Binder design against NADH dehydrogenase subunit E from Anaerostipes

This site posed a problem of mixed chemistry: its helices presented many glutamates and an arginine beside leucine and aromatic side chains, so a binder had to accommodate charge while covering nonpolar surface. The target was NADH dehydrogenase subunit E from Anaerostipes, possibly a single domain of it. All structures and binding outcomes here were computed, with no measured affinities behind them.

Target sequence: MNPRVDEILRFYERQGKPAGQEEILSALREIQEVLGCIPKAVQEEAALRLGVKPSFLAAFVKKYPGFKEVSEKYEVKVCTGPSCGAGKALEILRAVEAAGEEKERDQGISIKIVKGRCTRRCGKGPNLIINGVLHHHMTPEQAAGLIRRL

Starting 64-residue minibinder: PSKPERIAILTREYEALRSELRRMMAEVAAAGSPPGREEYGMLQIEEKAAALRLPRKTLAVLNQ

This is the structural model for those sequences.
């Protein structure tokens, strides 16, 4: 938990549960100033500490136009060419998808996955391209690790 | 003013701002359905909520 976010939630938590709507709005506003967005994991933690349902707090974030759940977006290209093998490419794709979902949920970083054939490096596959940087000989664990470190 | 007096003054100011925010939110809810339909009112609410930040942080520091 970011220490500044934790301080914000402690202040509003002390006001009693469930928090009033004006308190929820104020808390989320401050959290977004600290984090740049309000990721799903943070929404869930805030809901718990403020004594409201996560779905109610999620509706707040969607209701007010100044809030956002995502602050950064990355494009990740997964090589699905024949030299990578269909089964191995699929395992890597699933690992990247799962790690990307965690990344967005926990940090508000969105991962856009693009499938395609490796144009120049099929012999060094499976390949992964992140921000134009090519990564060779990927395993599902290595690919997921690269996503988590973004 | 003494520290307790400063806390009391700032608490009153914070609570007045919070009450005004609650009133603004109630007015937007009563005037419109669906709630997101009155985007201008929503932006005013968000600006008021942002204005509470400094009094909130000051109270948090003073009450440590």
């Amino acid at each position: 938990m970011n220490p500044r976010v934790d301080e914000i939630l402690r202040f509003y938590e002390r006001q009693g549960k469930p928090a009033g709507q004006e308190e929820i709005l104020s808390a989320l506003r401050e959290i977004q100033e600290v984090l740049g967005c309000i990721p799903k994991a943070v929404q869930e933690e805030a809901a718990l500490r403020l004594g409201v349902k996560p779905s109610f707090l999620a509706a707040f974030v969607k209701k007010y136009p100044g809030f956002k759940e995502v602050s950064e977006k990355y494009e990740v290209k997964v090589c699905t060419g024949p030299s990578c093998g269909a089964g191995k490419a699929l395992e890597i794709l699933r690992a990247v998808e799962a790690a990307g979902e965690e990344k967005e949920r926990d940090q508000g970083i969105s991962i856009k996955i693009v499938k395609g054939r490796c144009t120049r490096r099929c012999g060094k596959g499976p390949n992964l391209i992140i921000n134009g940087v090519l990564h060779h000989h990927m395993t599902p664990e290595q690919a997921a690790g690269l996503i988590r470190r973004l | 003013p003494s520290k307790p007096e400063r806390i009391a003054i700032l608490t009153r100011e914070y609570e007045a701002l919070r009450s005004e925010l609650r009133r603004m939110m109630a007015e937007v809810a009563a005037a419109g359905s669906p709630p997101g339909r009155e985007e201008y009112g929503m932006l005013q609410i968000e600006e008021k909520a942002a204005a509470l930040r400094l009094p909130r942080k000051t109270l948090a520091v003073l009450n440590q």

The starting design used two helices. In the first, binder R18 and R22 paired with target E23 and E22. In the second, binder E46 paired with target R29, while binder R53 and R56 reached further acidic residues. Each variant carried two binder substitutions and was compared with the current lead, initially this design.

1. E46P and A60Q altered the second helix, where E46 had formed a salt bridge with target R29 and touched target Y64 and G66, and A60 had grazed target E7 and F11. Predicted binding was weaker. P46 made a backbone hydrogen bond to R29, and Q60 bonded to the E7 backbone. Binder E47 took over the salt bridge, but proline may have strained the helix.

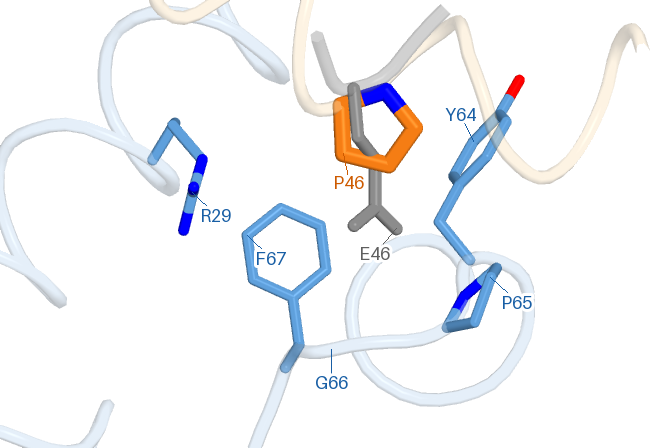
E46P near target R29, Y64 and P65, with the old side chain gray, the new one orange and target residues blue. Only one of the repeated predictions is pictured each time, with dashes for its possible hydrogen bonds; some don't hold up in repeat predictions, and the text doesn't count them.

2. R18N and R22K replaced the first-helix arginines paired with target E23 and E22. The variant was a far poorer predicted binder, with no reliable placement on the target. Asparagine lacks arginine's reach and charge, and lysine offers fewer hydrogen bonds, so either could have loosened the grip.

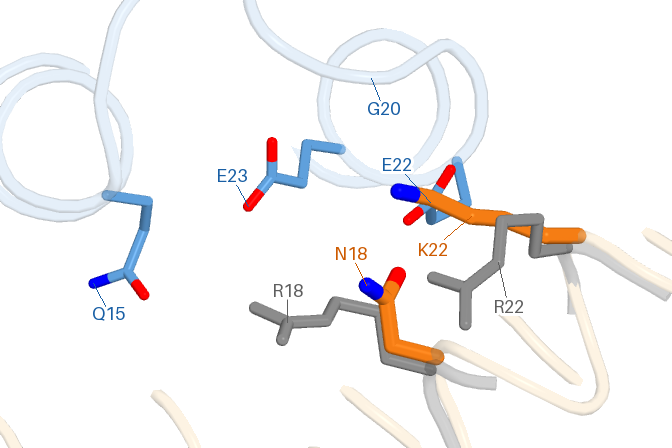
R18N and R22K overlaid on the earlier pose, near target E22 and E23.

3. R53Y and R56S changed two second-helix arginines. R53 had paired with target E33, while R56 had bridged target E7 and E30 and lain against target I8, F11 and Y12. The pair was predicted to diminish binding greatly, and no dependable complex emerged. Serine probably could replace neither the charge nor the long packing surface of R56.

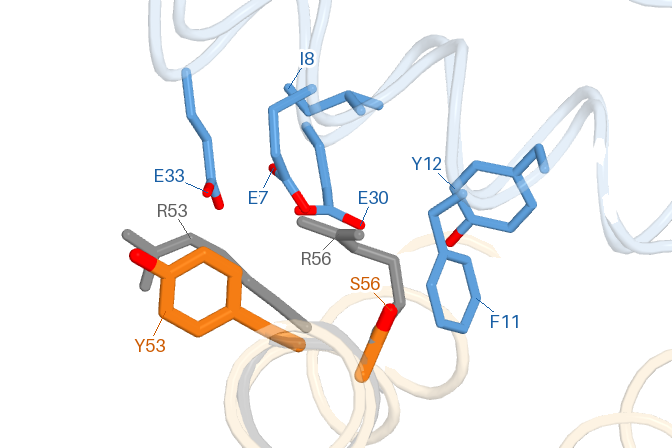
R53Y and R56S overlaid on the earlier pose, near target E7, F11, E30 and E33.

4. Q44E and P55K affected second-helix residues with no consistent target contact. They were predicted to boost binding, and both entered the current lead. Neither new side chain settled on the target, although binder Y14 and R18 gained hydrogen bonds to target E23 and Q15, respectively. Removing a helical proline may have steadied the binder, but its effect was not separated from Q44E.

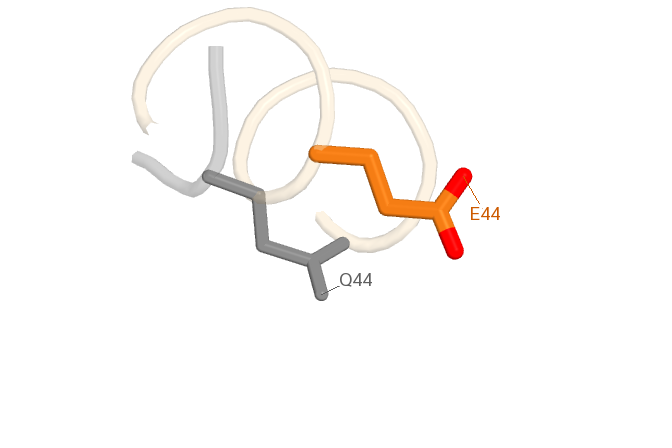
Q44E, with no target residue close enough to be drawn.

5. E46Q and R53Q neutralized the binder's salt-bridge partners for target R29 and E33. The variant was a poorer predicted binder. Q46 hydrogen-bonded to R29, and Q53 to both R29 and E33. These neutral bonds apparently did not repay the lost ion pairs, even with the repulsion between binder R53 and target R29 removed.

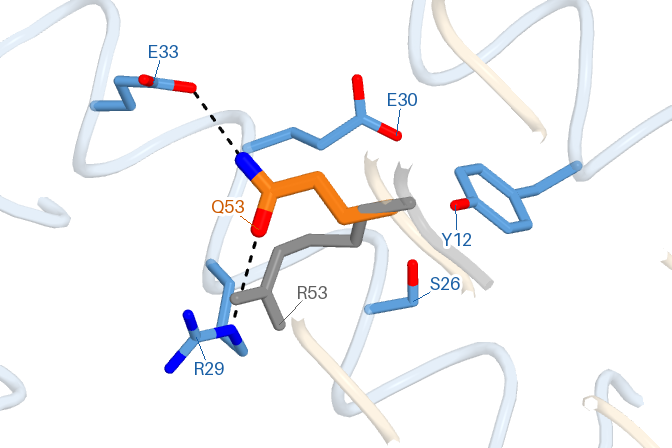
R53Q near target S26, R29, E30 and E33.

6. R18A and R22L removed first-helix side chains that had engaged target Q15, E22 and E23. Predicted binding was much weaker, and the binder's position became uncertain. Nonpolar replacements presumably left this acidic patch without partners.

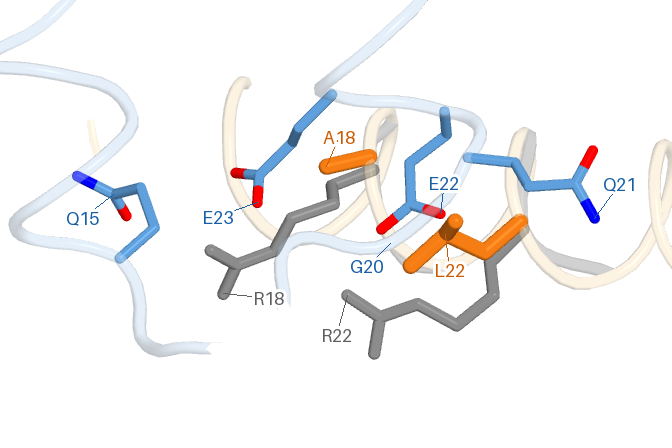
R18A and R22L overlaid on the earlier pose, near target Q15, E22 and E23.

7. I45T and R53Y replaced an isoleucine that had brushed target L25 and Y64 and the arginine spanning target S26, R29, E30 and E33. The combination was predicted to be neutral and was not kept. The binder shifted: T45 met target Q21 and Y64, while Y53 rested on E30 and hydrogen-bonded to E33. New second-helix packing may have offset lost first-helix contacts. Tyrosine's tolerance here pointed toward R56S as the main liability in variant 3.

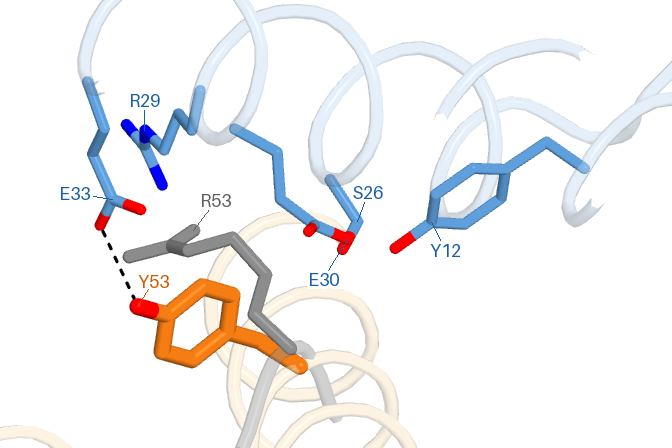
R53Y near target R29, E30 and E33.

8. R18N and E46L removed salt bridges to target E23 and R29, one from each binder helix. They were predicted to be strongly deleterious, leaving no trustworthy binding arrangement. Losing two separate charge anchors was a plausible cause.

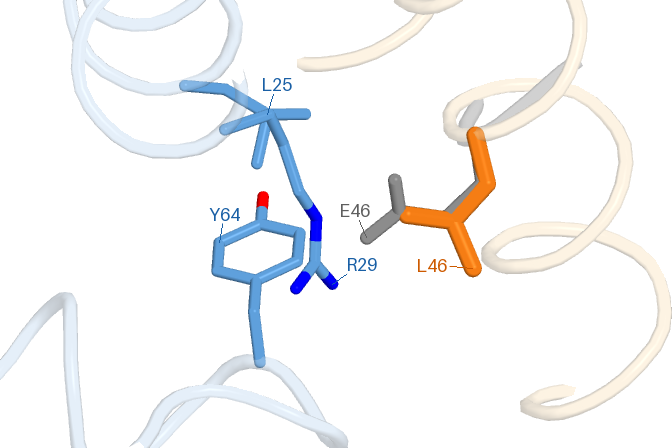
E46L overlaid on the earlier pose, near target L25, R29 and Y64.

9. Y14V and E46Y changed a first-helix tyrosine contacting target F11 and E23 and the glutamate paired with target R29. Predicted binding was weaker. In a shifted pose, V14 lost steady contact, while Y46 lay against target L25 and R29 and bonded to the target P65 backbone. The new ring seemingly could not make up for the old ring and the salt bridge.

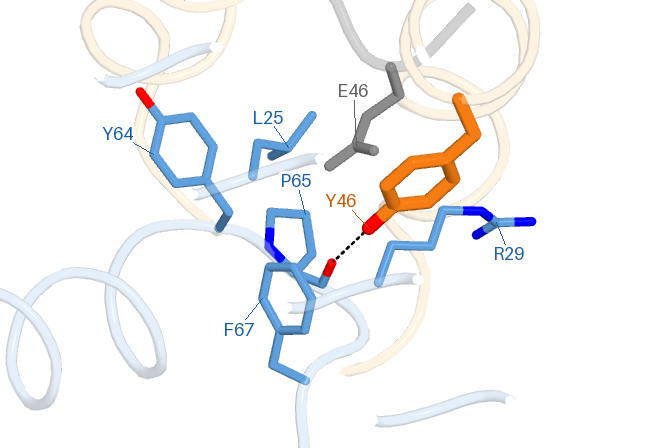
E46Y near target L25, R29, Y64 and P65.

10. E46M and A60V replaced the partner of target R29 and an alanine at the fringe of target E7. The result was a much poorer predicted binder. M46 packed against target L25 and R29, and V60 against E7. Putting nonpolar groups against two charges probably cost more than the packing returned.

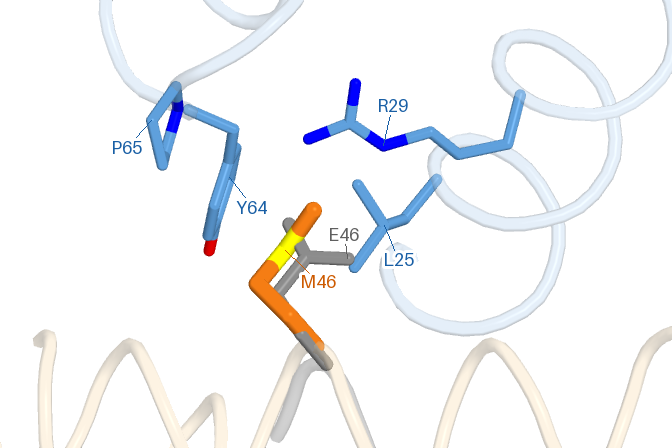
E46M near target L25, R29 and Y64.

11. M25H and E46D altered a first-helix methionine lying on target Q21 and E22 and shortened the acid facing target R29. They were predicted to diminish binding sharply, and no pose could be assigned with confidence. Aspartate kept the charge but may have lacked the reach; the more rigid histidine could equally have been responsible.

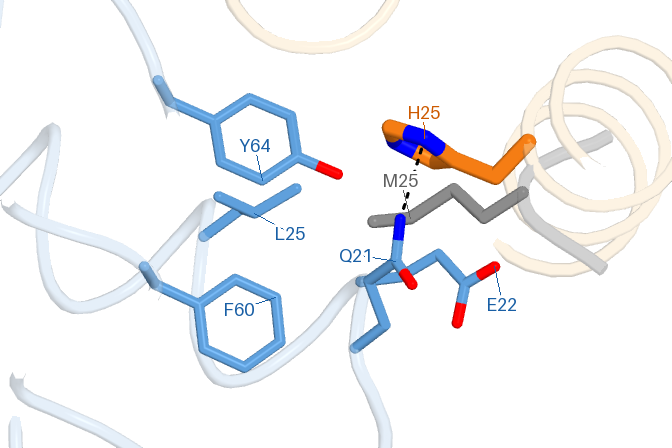
M25H near target Q21, E22 and L25.

12. I45V and L59V shortened two second-helix residues. I45 had only skimmed target L25 and Y64, and L59 had no steady contact in the current lead. Predicted binding was stronger, and both substitutions were carried forward. The binder moved, seating V45 against target Q21, L25 and Y64, while V59 stayed free. Binder K48 and A49 gained target E22, and binder Y14 and R18 lost contacts. A smaller residue at 45 likely let the second helix settle closer, as in variant 7, though L59V may have contributed.

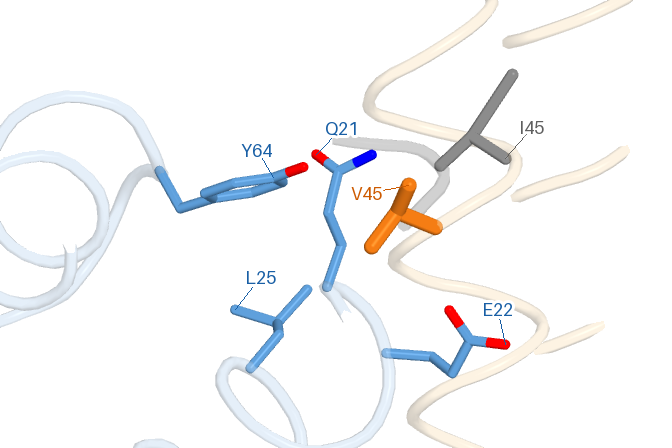
I45V near target Q21, L25 and Y64, with the old binder overlaid on the new pose.

13. E46W and K48Y introduced aromatic rings where E46 had contacted target L25, R29 and Y64, and K48 had rested on target E22. This was predicted to be highly deleterious. W46 touched target L25 and P65, and Y48 still met E22, but the R29 salt bridge vanished and binder V45 left L25. Lost charge and added bulk were both likely costs.

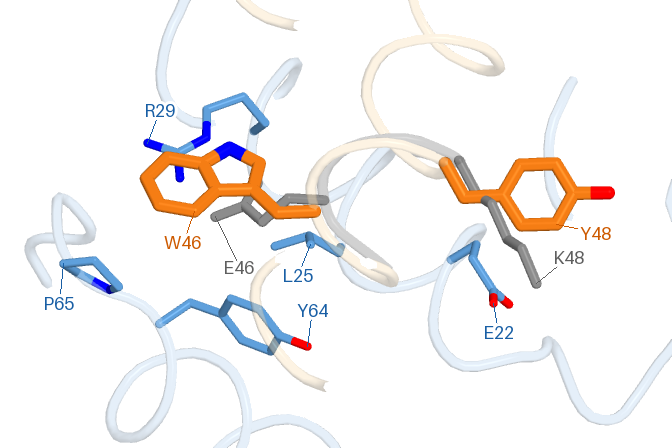
E46W and K48Y near target E22, L25, R29 and Y64.

14. E38Q and R53I changed a second-helix glutamate just reaching target K63 and the arginine lying across target S26, R29 and E30. Predicted binding was far weaker. Q38 made no lasting contact. I53 kept those three neighbors, but the pose shifted and binder V45 left target Q21 and L25. A branched, wholly nonpolar side chain may have suited this polar patch poorly.

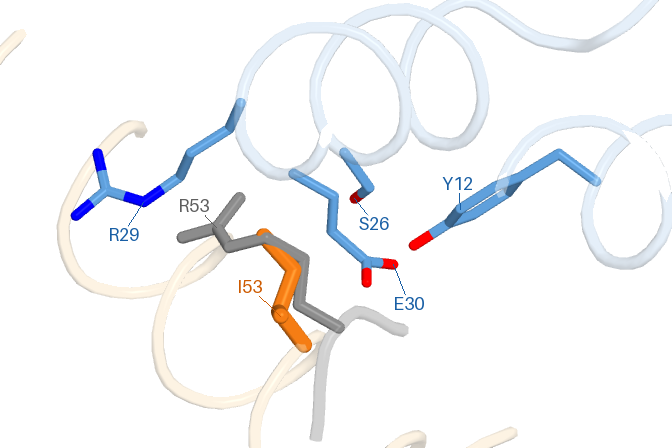
R53I near target S26, R29 and E30.

15. E46Q and L52G replaced the glutamate contacting target L25, R29 and Y64 and a second-helix leucine covering target E22 and E23. The variant was a much poorer predicted binder. Q46 held no steady contact, and G52 only brushed target Y12 and E30. Beyond the lost salt bridge, glycine removed packing and probably destabilized the helix.

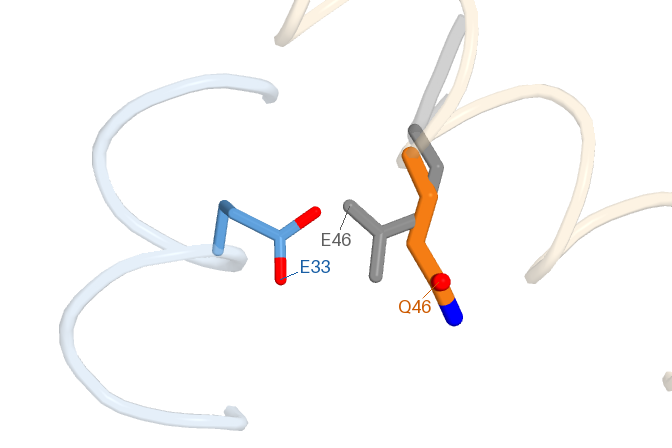
E46Q with target E33, the old binder overlaid on the new pose.

16. Y40F and V45T changed a second-helix tyrosine without steady contacts and the valine against target Q21, L25 and Y64. Predicted binding was essentially unchanged, so the current lead stood. F40 remained free, and T45 touched target Q21, E22 and Y64. Threonine's similar shape suggested that size mattered more than polarity at 45.

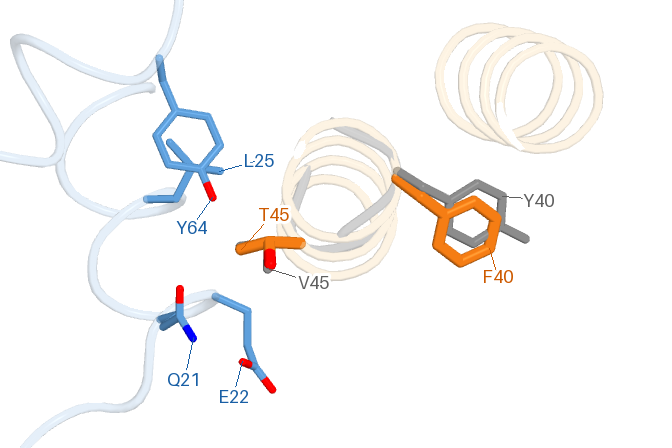
V45T and Y40F, with target Q21, E22, L25 and Y64.

17. E27R and V59L altered one residue in each helix, neither in steady contact with the target. They were predicted to diminish binding. R27 stayed free, while the restored L59 met target F11. The binder shifted, regaining first-helix contacts but pulling V45 off target Q21 and L25. Leucine may have favored the earlier pose, although the charge reversal at 27 could also have mattered.

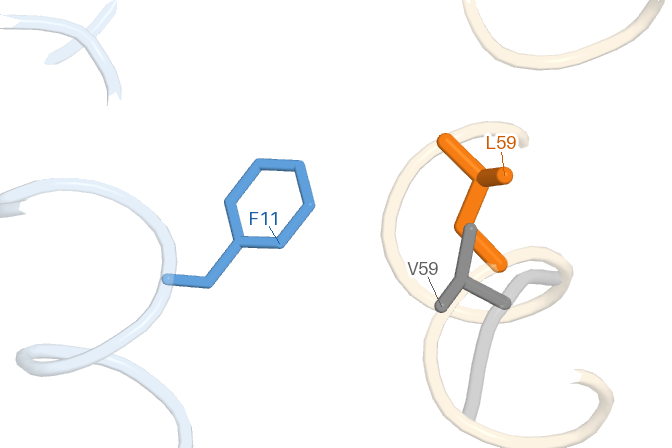
V59L beside target F11.

18. R53A and K55F replaced the arginine across target S26, R29 and E30 and a lysine resting on target F11. Predicted binding was much weaker. A53 kept a backbone hydrogen bond to S26 but packed only against E30, F55 stayed on F11, and binder V45 lost target L25. Reduced coverage at 53, or lost positive charge near an acidic surface, may have been the cause.

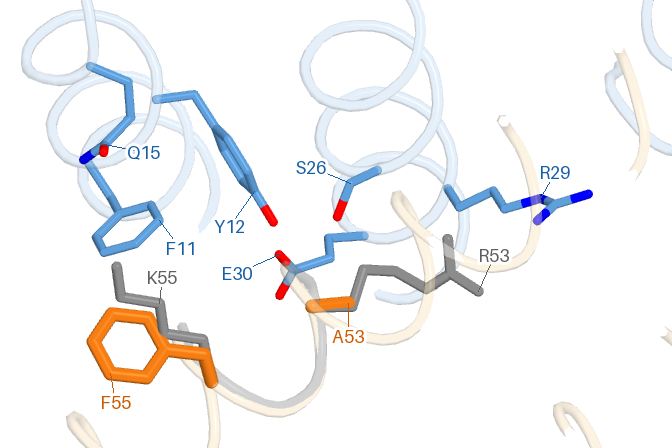
R53A and K55F near target F11, S26, R29 and E30.

The best design was variant 12, carrying Q44E, I45V, P55K and L59V. It was a far better predicted binder than the start, with a confidently modelled interface.

Final sequence: PSKPERIAILTREYEALRSELRRMMAEVAAAGSPPGREEYGMLEVEEKAAALRLKRKTVAVLNQ

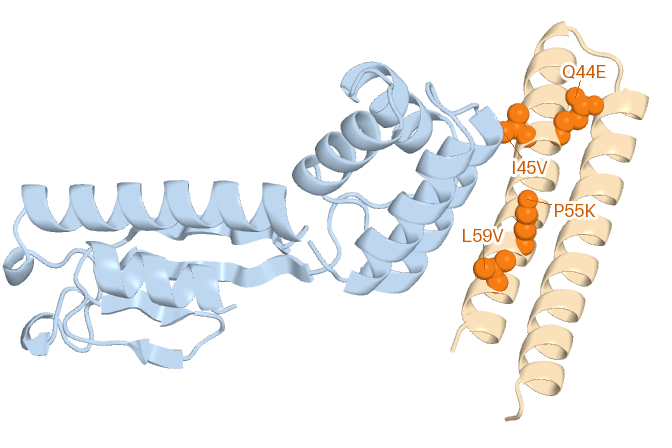
The final complex, with the target pale blue, the binder pale orange and substituted side chains as orange spheres.

The predictions favored an interface carried by the binder's second helix. At one end, binder M42 covered target K63 and Y64, and a compact valine or threonine at 45 fitted beside Y64. Glutamate at 46 paired with target R29; every variant replacing it had weaker predicted binding, though each included another substitution. Binder K48, A49 and L52 packed along the stretch around target E22.

Farther along, position 53 favored a large side chain able to hydrogen-bond, arginine or, in one setting, tyrosine. Binder K55 rested on target F11, R56 supplied both charge and packing around target E7, F11 and E30, and K57 paired with target E33. The predictions argued against proline or glycine within this helix, bulky rings at 46 and 48, and truncating 53 or 56. They also discouraged replacing binder R18 and R22, although those were tested only before the final pose emerged.